A nanobody and a Vibrionaceae chemotaxis protein, one edit at a time

The target was this sequence from a Vibrionaceae chemotaxis protein: MIISGQILSETDLQIKTRTNPNTGEVTKTGSMRLLTLDPTDIIDVRISTEQMNAGAIDALKKFIGKQTDFKIAYRNFSFADDNGKHIAMSGFNLVELPKQA

The starting binder was a 124-residue nanobody: EVQLLESGGGEVQPGGSLRLSCAASGFTFSDSSMSWYRQAPGKQREWVSYINNGGTRYYAESVKGRFTISRDNAKNTLYLQMSSLRAEDTAVYYCAKLSGPGPWAMESGEADVWGQGTLVTVKP

Folding the sequences together gives this model.
Amino acid sequence: MIISGQILSETDLQIKTRTNPNTGEVTKTGSMRLLTLDPTDIIDVRISTEQMNAGAIDALKKFIGKQTDFKIAYRNFSFADDNGKHIAMSGFNLVELPKQA
Amino acid sequence: EVQLLESGGGEVQPGGSLRLSCAASGFTFSDSSMSWYRQAPGKQREWVSYINNGGTRYYAESVKGRFTISRDNAKNTLYLQMSSLRAEDTAVYYCAKLSGPGPWAMESGEADVWGQGTLVTVKP
């Protein structure tokens, strides 16, 4: 879906890094917090590791303070662990970067 | 060069068992999160099972209780033990090295490397 919203500041773009202590290998995940309009709300949008590796944070910084159309998808996913416990996950995910700054 | 090579596919009767192997090279296998995926003819690739470097295992609901994922870090090998096989399990099975953490990466198929696949056929 397309949602109109704004990234208010750099603190609304979060990077989580994991460093493997044995190899020094670094993996990244990200999130973007959007202020939406009509209704006014704050939503968190996941940024994938692939998007992070392609420079998504630097690209999204160009949209800070700008009312922008974001293409996002709400995803639901469930699975089982070794004990047969049902685990469910849901949330908004960034589909692609906005096309204009 | 990062490579994944699947083996162990073949023909099997309903209710039968197979063990798939995935030989890994070119990266630190013991630190990796790995998954199995499958693609039936005319269908989209689907996630089957996941194992992380700490030994946490997840399974798709459709294979829970029938499939077991495992790893041998000394041999750089990922395994999928399949039992109680059904006709709907017929597919090309792929192993993958995931590029991102945990459940989101496994669901979305965010992989650094894919194997070429091994065919499993369960006769009707």
């Amino acid at each position: 879906m397309i949602i109109s919203g704004q990234i208010l500041s750099e603190t609304d773009l979060q990077i989580k890094t994991r460093t493997n202590p044995n190899t020094g290998e670094v993996t990244k995940t990200g999130s973007m917090r959007l202020l939406t309009l009509d209704p006014t709300d704050i939503i968190d949008v996941r940024i994938s590791t692939e998007q992070m590796n392609a420079g998504a944070i630097d690209a999204l910084k160009k949209f800070i303070g700008k009312q922008t159309d974001f293409k996002i998808a709400y995803r639901n996913f469930s699975f089982a662990d070794d004990n047969g416990k049902h685990i469910a996950m849901s949330g908004f995910n960034l589909v692609e970067l906005p096309k204009q700054a | 060069e990062v490579q994944l090579l699947e083996s162990g596919g073949g023909e099997v009767q309903p209710g039968g068992s197979l063990r798939l192997s995935c030989a890994a090279s070119g990266f630190t296998f013991s630190d990796s999160s790995m998954s199995w995926y499958r693609q039936a003819p005319g269908k989209q690739r689907e996630w089957v099972s996941y194992i992380n470097n700490g030994g946490t295992r997840y399974y798709a609901e459709s294979v829970k209780g029938r499939f077991t994922i495992s790893r041998d870090n000394a041999k750089n090998t990922l395994y999928l033990q399949m039992s109680s096989l059904r006709a709907e399990d017929t597919a090309v099975y792929y192993c993958a090295k995931l590029s991102g953490p945990g459940p989101w990466a496994m669901e979305s198929g965010e992989a650094d490397v894919w194997g070429q696949g091994t065919l499993v056929t369960v006769k009707p």

The site lay mostly on the target's strands. The binder's CDR3 loop covered a hydrophobic patch of target F77, F79 and M89, along with the charged R46 and R75. CDR2 ran beside target F79 to D82, and CDR1 met target N20 and T23. Numbering is sequential along each chain and follows no antibody scheme.

All structures and binding changes here were computed, not measured. Each design made one edit to the template, meaning the best design up to that point.

The first design, M to L at position 106 in CDR3, was predicted to fall far short of the template in binding. The methionine had rested against target F79, and with leucine the binder could not be placed reliably. A branched side chain may have fitted that ring less well than a flexible one.

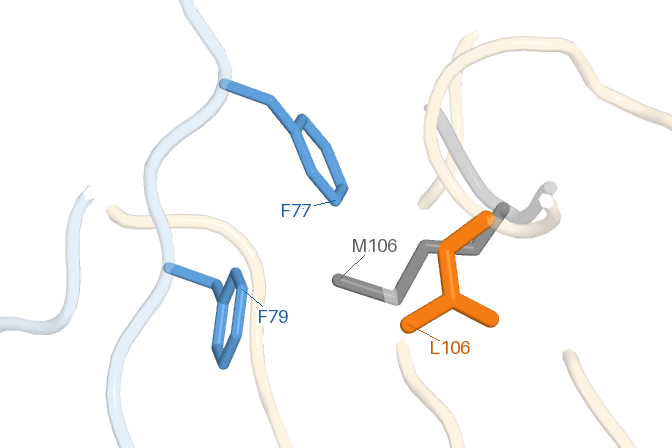
M to L at position 106, with the old side chain in gray, the new one in orange, and target F77 and F79 in blue. Only one of the repeated predictions is pictured each time, with dashes for its possible hydrogen bonds; the description keeps to bonds found in a majority of the models.

With E to W at position 107 in CDR3, the binder was expected to bind worse. The glutamate had formed a salt bridge with target R75 and touched F77. Tryptophan offered no charge for that bridge, although the complex was too uncertain to show what it did instead.

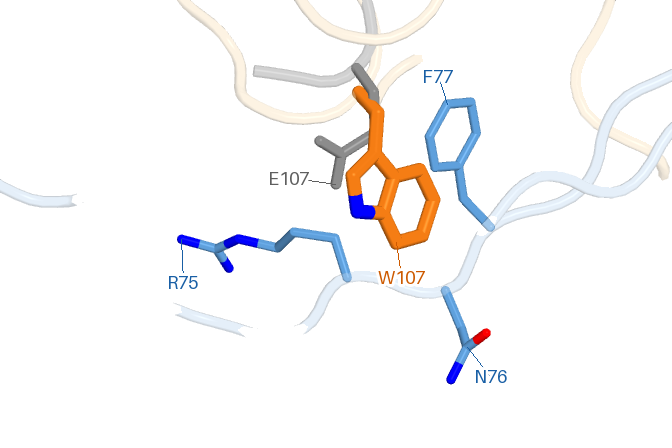
E to W at position 107, with target R75, N76 and F77.

Judged against the template, P to E at position 103 gave a far looser predicted hold. This CDR3 proline had sat against target F79 and M89, and no dependable arrangement emerged without it. A charge was probably unwelcome on such an oily surface.

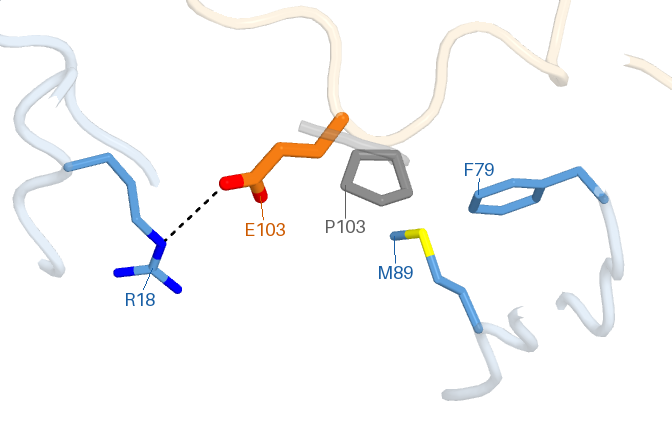
P to E at position 103, with target R18, F79 and M89.

Next came S to D at position 33 in CDR1: predicted binding improved greatly. Serine had no stable partner, whereas aspartate formed a salt bridge with target R18, the likely source of the gain. Nearby, binder T28 left target T23, while binder D31 gained a hydrogen bond to T23 and came up against the like-charged E25. This design became the template.

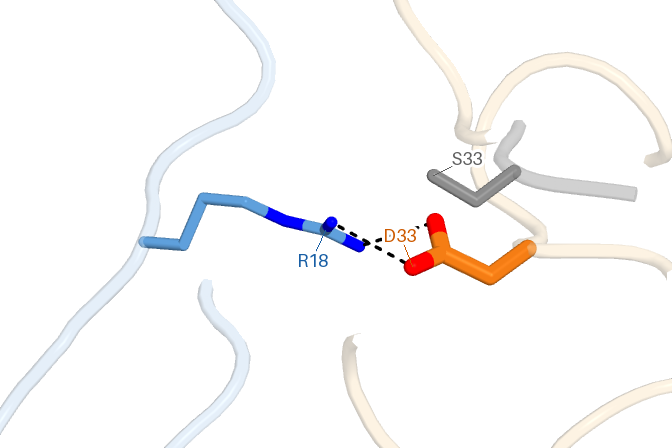
S to D at position 33, with target R18.

The design with N to S at position 52 in CDR2 outperformed the template in modelled binding. Asparagine had only grazed target R18, and serine made no lasting contact. The benefit may have been indirect, since binder R57 gained a hydrogen bond between its backbone and that of target D82. The edit was carried forward.

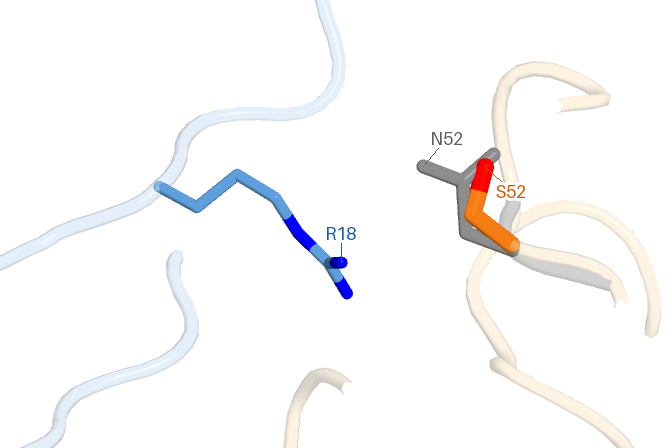
N to S at position 52, with target R18.

Given E to L at position 107, the binder was predicted to bind worse. In this template the glutamate's only steady contact was target F77. Leucine reached both F77 and F79, but binder W104 lost touch with target R75. As with tryptophan, a hydrophobic side chain seemed a poor trade for an acid near that arginine.

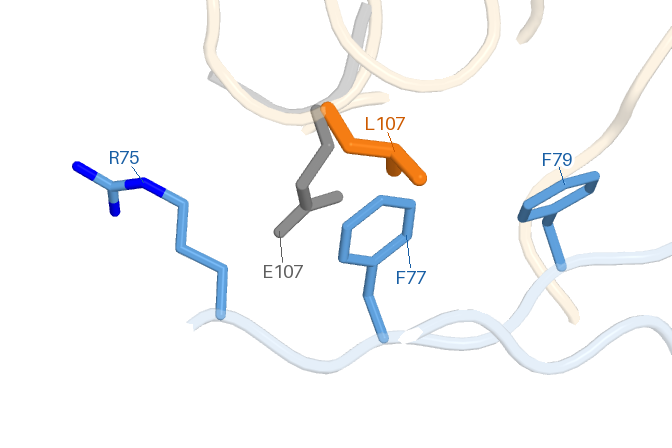
E to L at position 107, with target R75, F77 and F79.

Compared with the template, G to L at position 100 in CDR3 left the computed hold far looser. Glycine had just brushed target T27 and T49, and the leucine design had no trustworthy placement. The loop may have lacked room for a side chain, or needed glycine's backbone freedom.

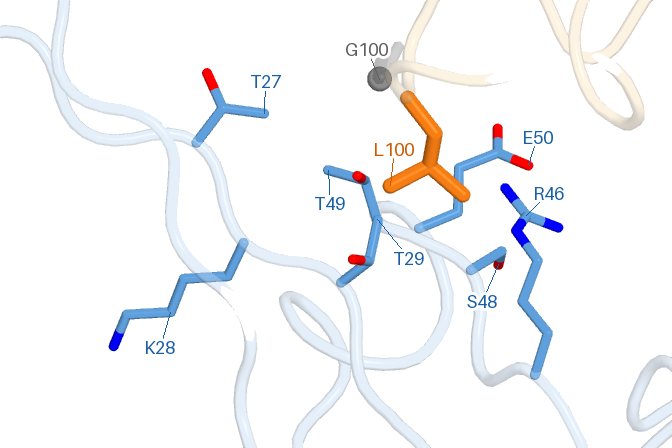
G to L at position 100, laid onto the earlier design's pose, with target T27, T29, R46 and T49 among the residues drawn.

Then came A to L at position 111 in CDR3: predicted binding held steady. Alanine had made only glancing contact with target E50, and leucine found no consistent partner. The backbone bond between binder R57 and target D82 disappeared at no apparent cost. The template kept its alanine.

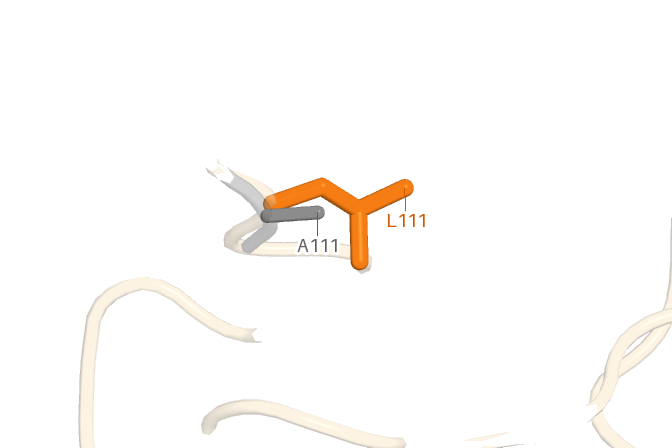
A to L at position 111, with no target residue close enough to draw.

The design with P to L at position 103 badly underperformed the template in predicted binding. Proline had by now been touching target F77, F79 and M89, and leucine kept only the last two. Binder Y58 picked up target I87, but CDR1 lost its hydrogen bonds to target N20 and T23. Since both glutamate and leucine fared poorly, proline's rigid shape probably mattered beyond its hydrophobicity.

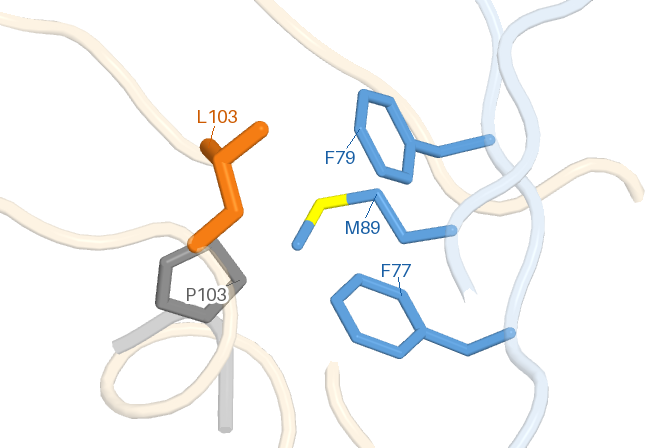
P to L at position 103, with target F77, F79 and M89.

With W to L at position 104 in CDR3, the binder was expected to bind far worse. Tryptophan had spanned target R46, R75, F77, M89, S90, G91 and N93, with a backbone hydrogen bond to R75. Leucine, apparently too small for that space, met only S48. Binder E110 also lost its salt bridge to target R46 and ended up near the like-charged E50.

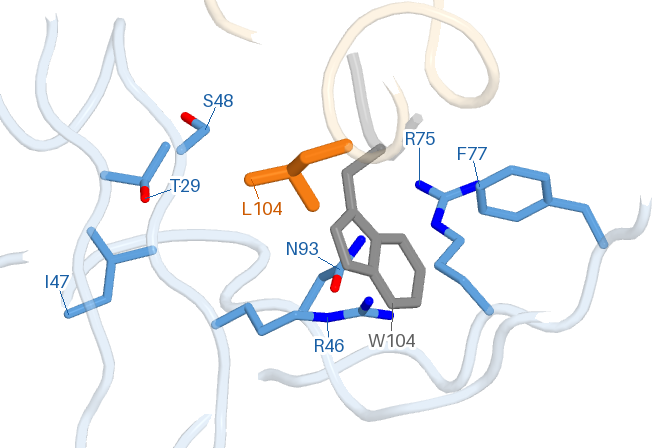
W to L at position 104, with target residues including R46, S48, R75, F77 and N93.

Set against the template, S to M at position 108 in CDR3 gave a firmer predicted hold. Serine had scarcely reached target R75, while methionine lay against both R75 and N93, and binder E107 also settled onto R75. The longer side chain plausibly made use of the nonpolar stem that arginine carries behind its charge. This became the new template.

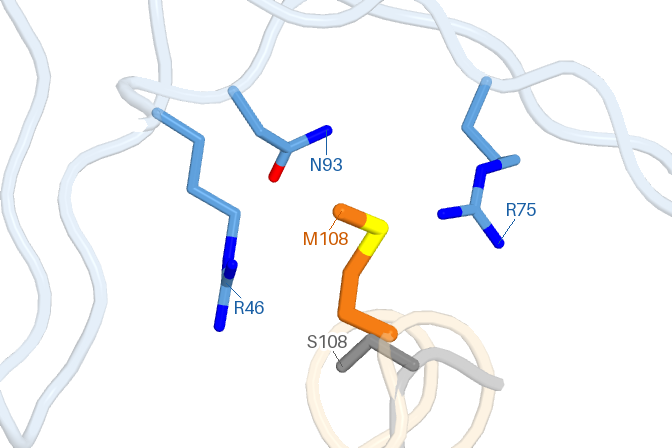
S to M at position 108, with target R46, R75 and N93.

The next edit was E to D at position 110 in CDR3: computed binding deteriorated. Both acids formed a salt bridge with target R46, and binder N53 and P101 even gained contacts with target N20 and R18, respectively. The contacts did not explain the decline.

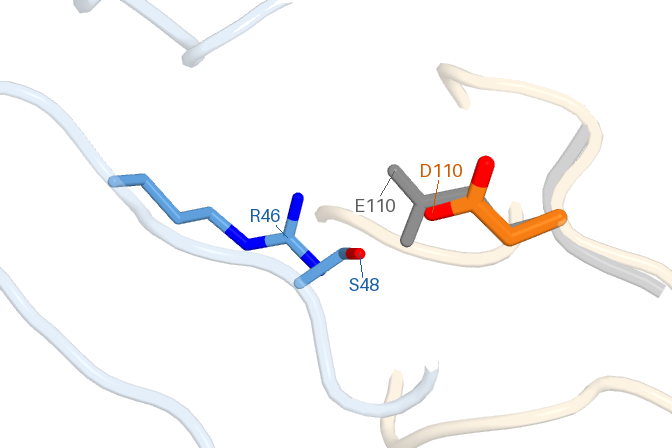
E to D at position 110, with target R46 and S48.

The design with D to S at position 33 trailed far behind the template in predicted binding. Restoring serine removed the salt bridge to target R18. Binder S30, D31 and P101 also lost contacts with target N20, E25 and T29, respectively, suggesting that the bridge had steadied the surrounding interface.

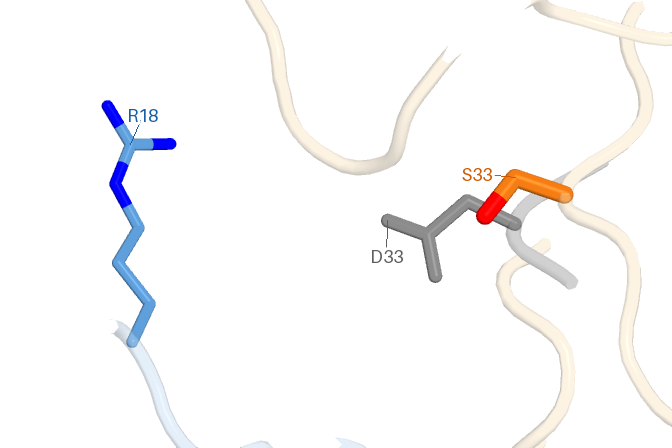
D to S at position 33, with target R18.

With D to I at position 31 in CDR1, the binder was predicted to bind worse. Aspartate had hydrogen-bonded to target N20 and T23 despite sitting near the negative E25. Isoleucine still touched T23 and E25, but both bonds were gone, as was the one from binder S30's backbone to N20. Those bonds seemed to outweigh any relief from charge repulsion.

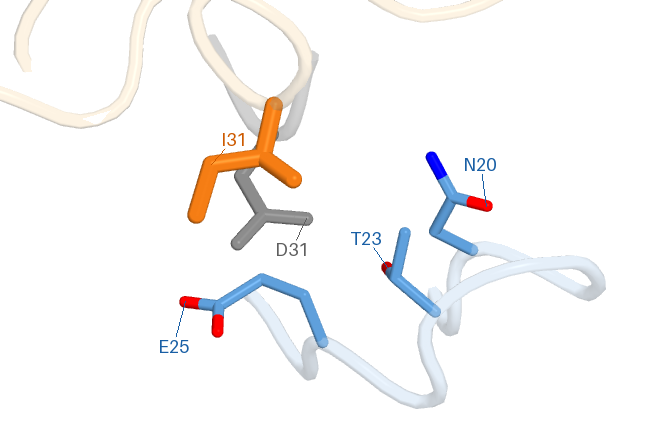
D to I at position 31, with target N20, T23 and E25.

Relative to the template, Y to V at position 59 in CDR2 made the modelled hold neither firmer nor looser. The backbone hydrogen bond to target A80 survived, which may explain why the side chain mattered little. Valine added contact with A80, while binder K64 lost its hydrogen bond to the backbone of target G84. The edit was not kept.

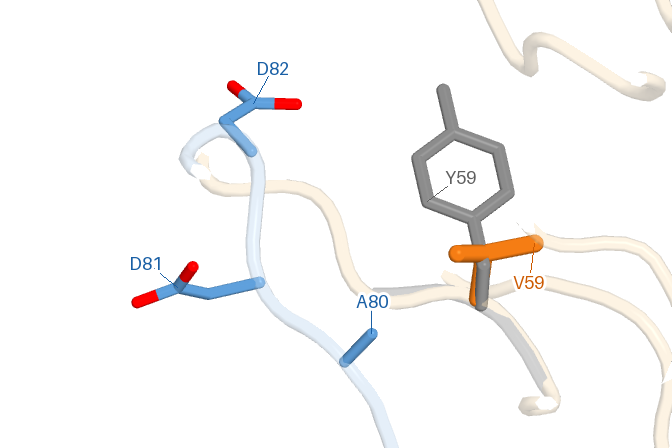
Y to V at position 59, with target A80, D81 and D82.

Then came D to L at position 31: predicted binding weakened. Leucine leaned on target N20 and E25 but could not replace aspartate's hydrogen bonds to N20 and T23, and binder S30 again lost its bond to N20. Together with isoleucine, this pointed to a need for a polar side chain.

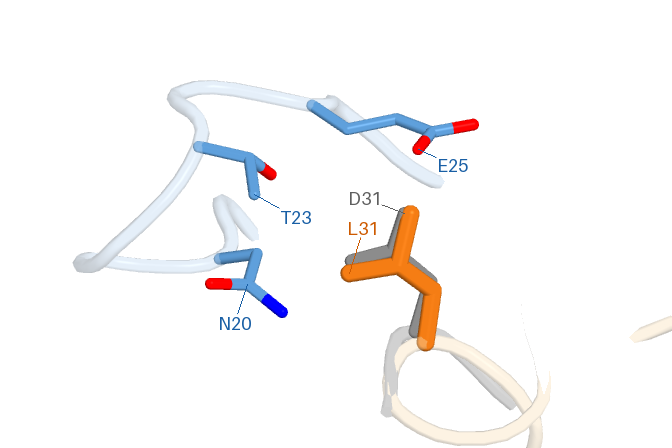
D to L at position 31, with target N20, T23 and E25.

The design with R to L at position 57 in CDR2 roughly matched the template in expected binding. Leucine gave up arginine's salt bridge to target D82, but stayed against that residue and gained a backbone hydrogen bond to it, perhaps an even exchange. The template remained unchanged.

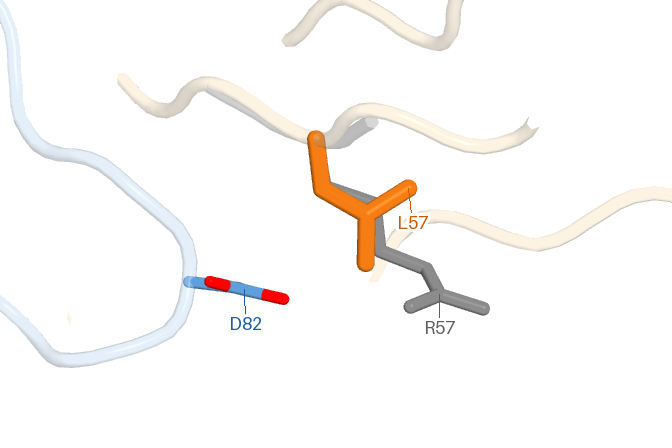
R to L at position 57, with target D82.

Given W to M at position 104, the binder was predicted to bind far worse. Of tryptophan's broad footprint, methionine retained only target R46. Binder M106 came off target F79 and binder E110 lost its bridge to R46, and new contacts from binder Y58 and P101 did not compensate. Like leucine, methionine apparently could not stand in for a large, flat ring.

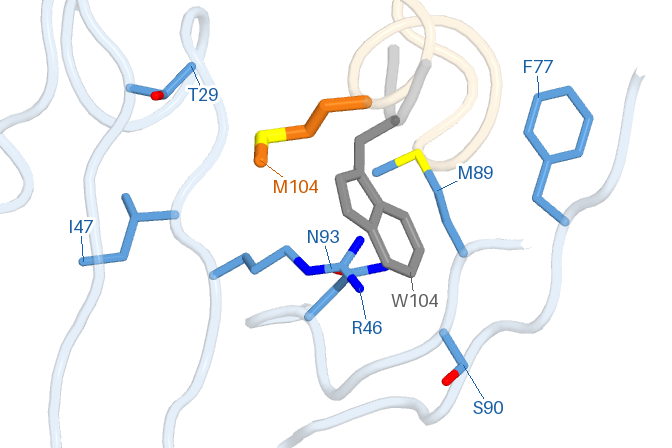
W to M at position 104, with target residues including R46, F77, M89, S90 and N93.

The best design overall was this one: EVQLLESGGGEVQPGGSLRLSCAASGFTFSDSDMSWYRQAPGKQREWVSYISNGGTRYYAESVKGRFTISRDNAKNTLYLQMSSLRAEDTAVYYCAKLSGPGPWAMEMGEADVWGQGTLVTVKP

It carried S to D at position 33, N to S at position 52 and S to M at position 108. Its interface was modelled with confidence, and its predicted binding was far better than that of the start.

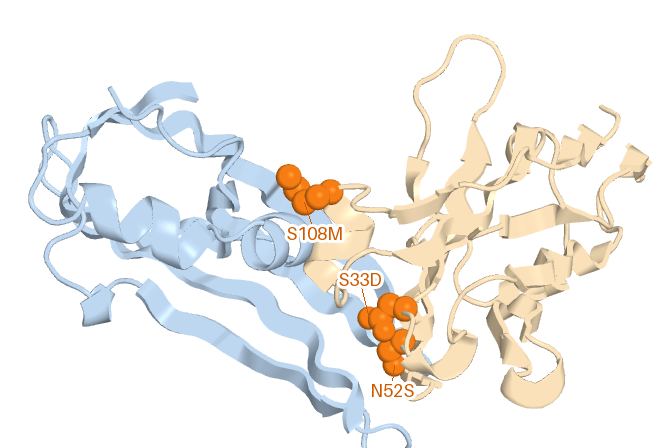
The final complex, with the target in pale blue, the binder in pale orange and the side chains that differ from the start as orange spheres.

Against this target, the predictions favored a CDR3 closely fitted to the hydrophobic patch and its neighboring arginines. On the binder, that meant a tiny G100, a rigid P103, a broad aromatic W104, flexible methionines at 106 and 108, and glutamates at 107 and 110 facing target R75 and R46. In CDR1 they favored an acid at 33 to pair with target R18, and a hydrogen-bonding D31 for target N20 and T23. A small serine was preferred at binder position 52, while positions 57, 59 and 111 each tolerated the one hydrophobic replacement tried. The edits to avoid were those that shrank W104, replaced P103, put leucine at 100 or 106, shortened E110, or removed the acids at 31, 33 and 107.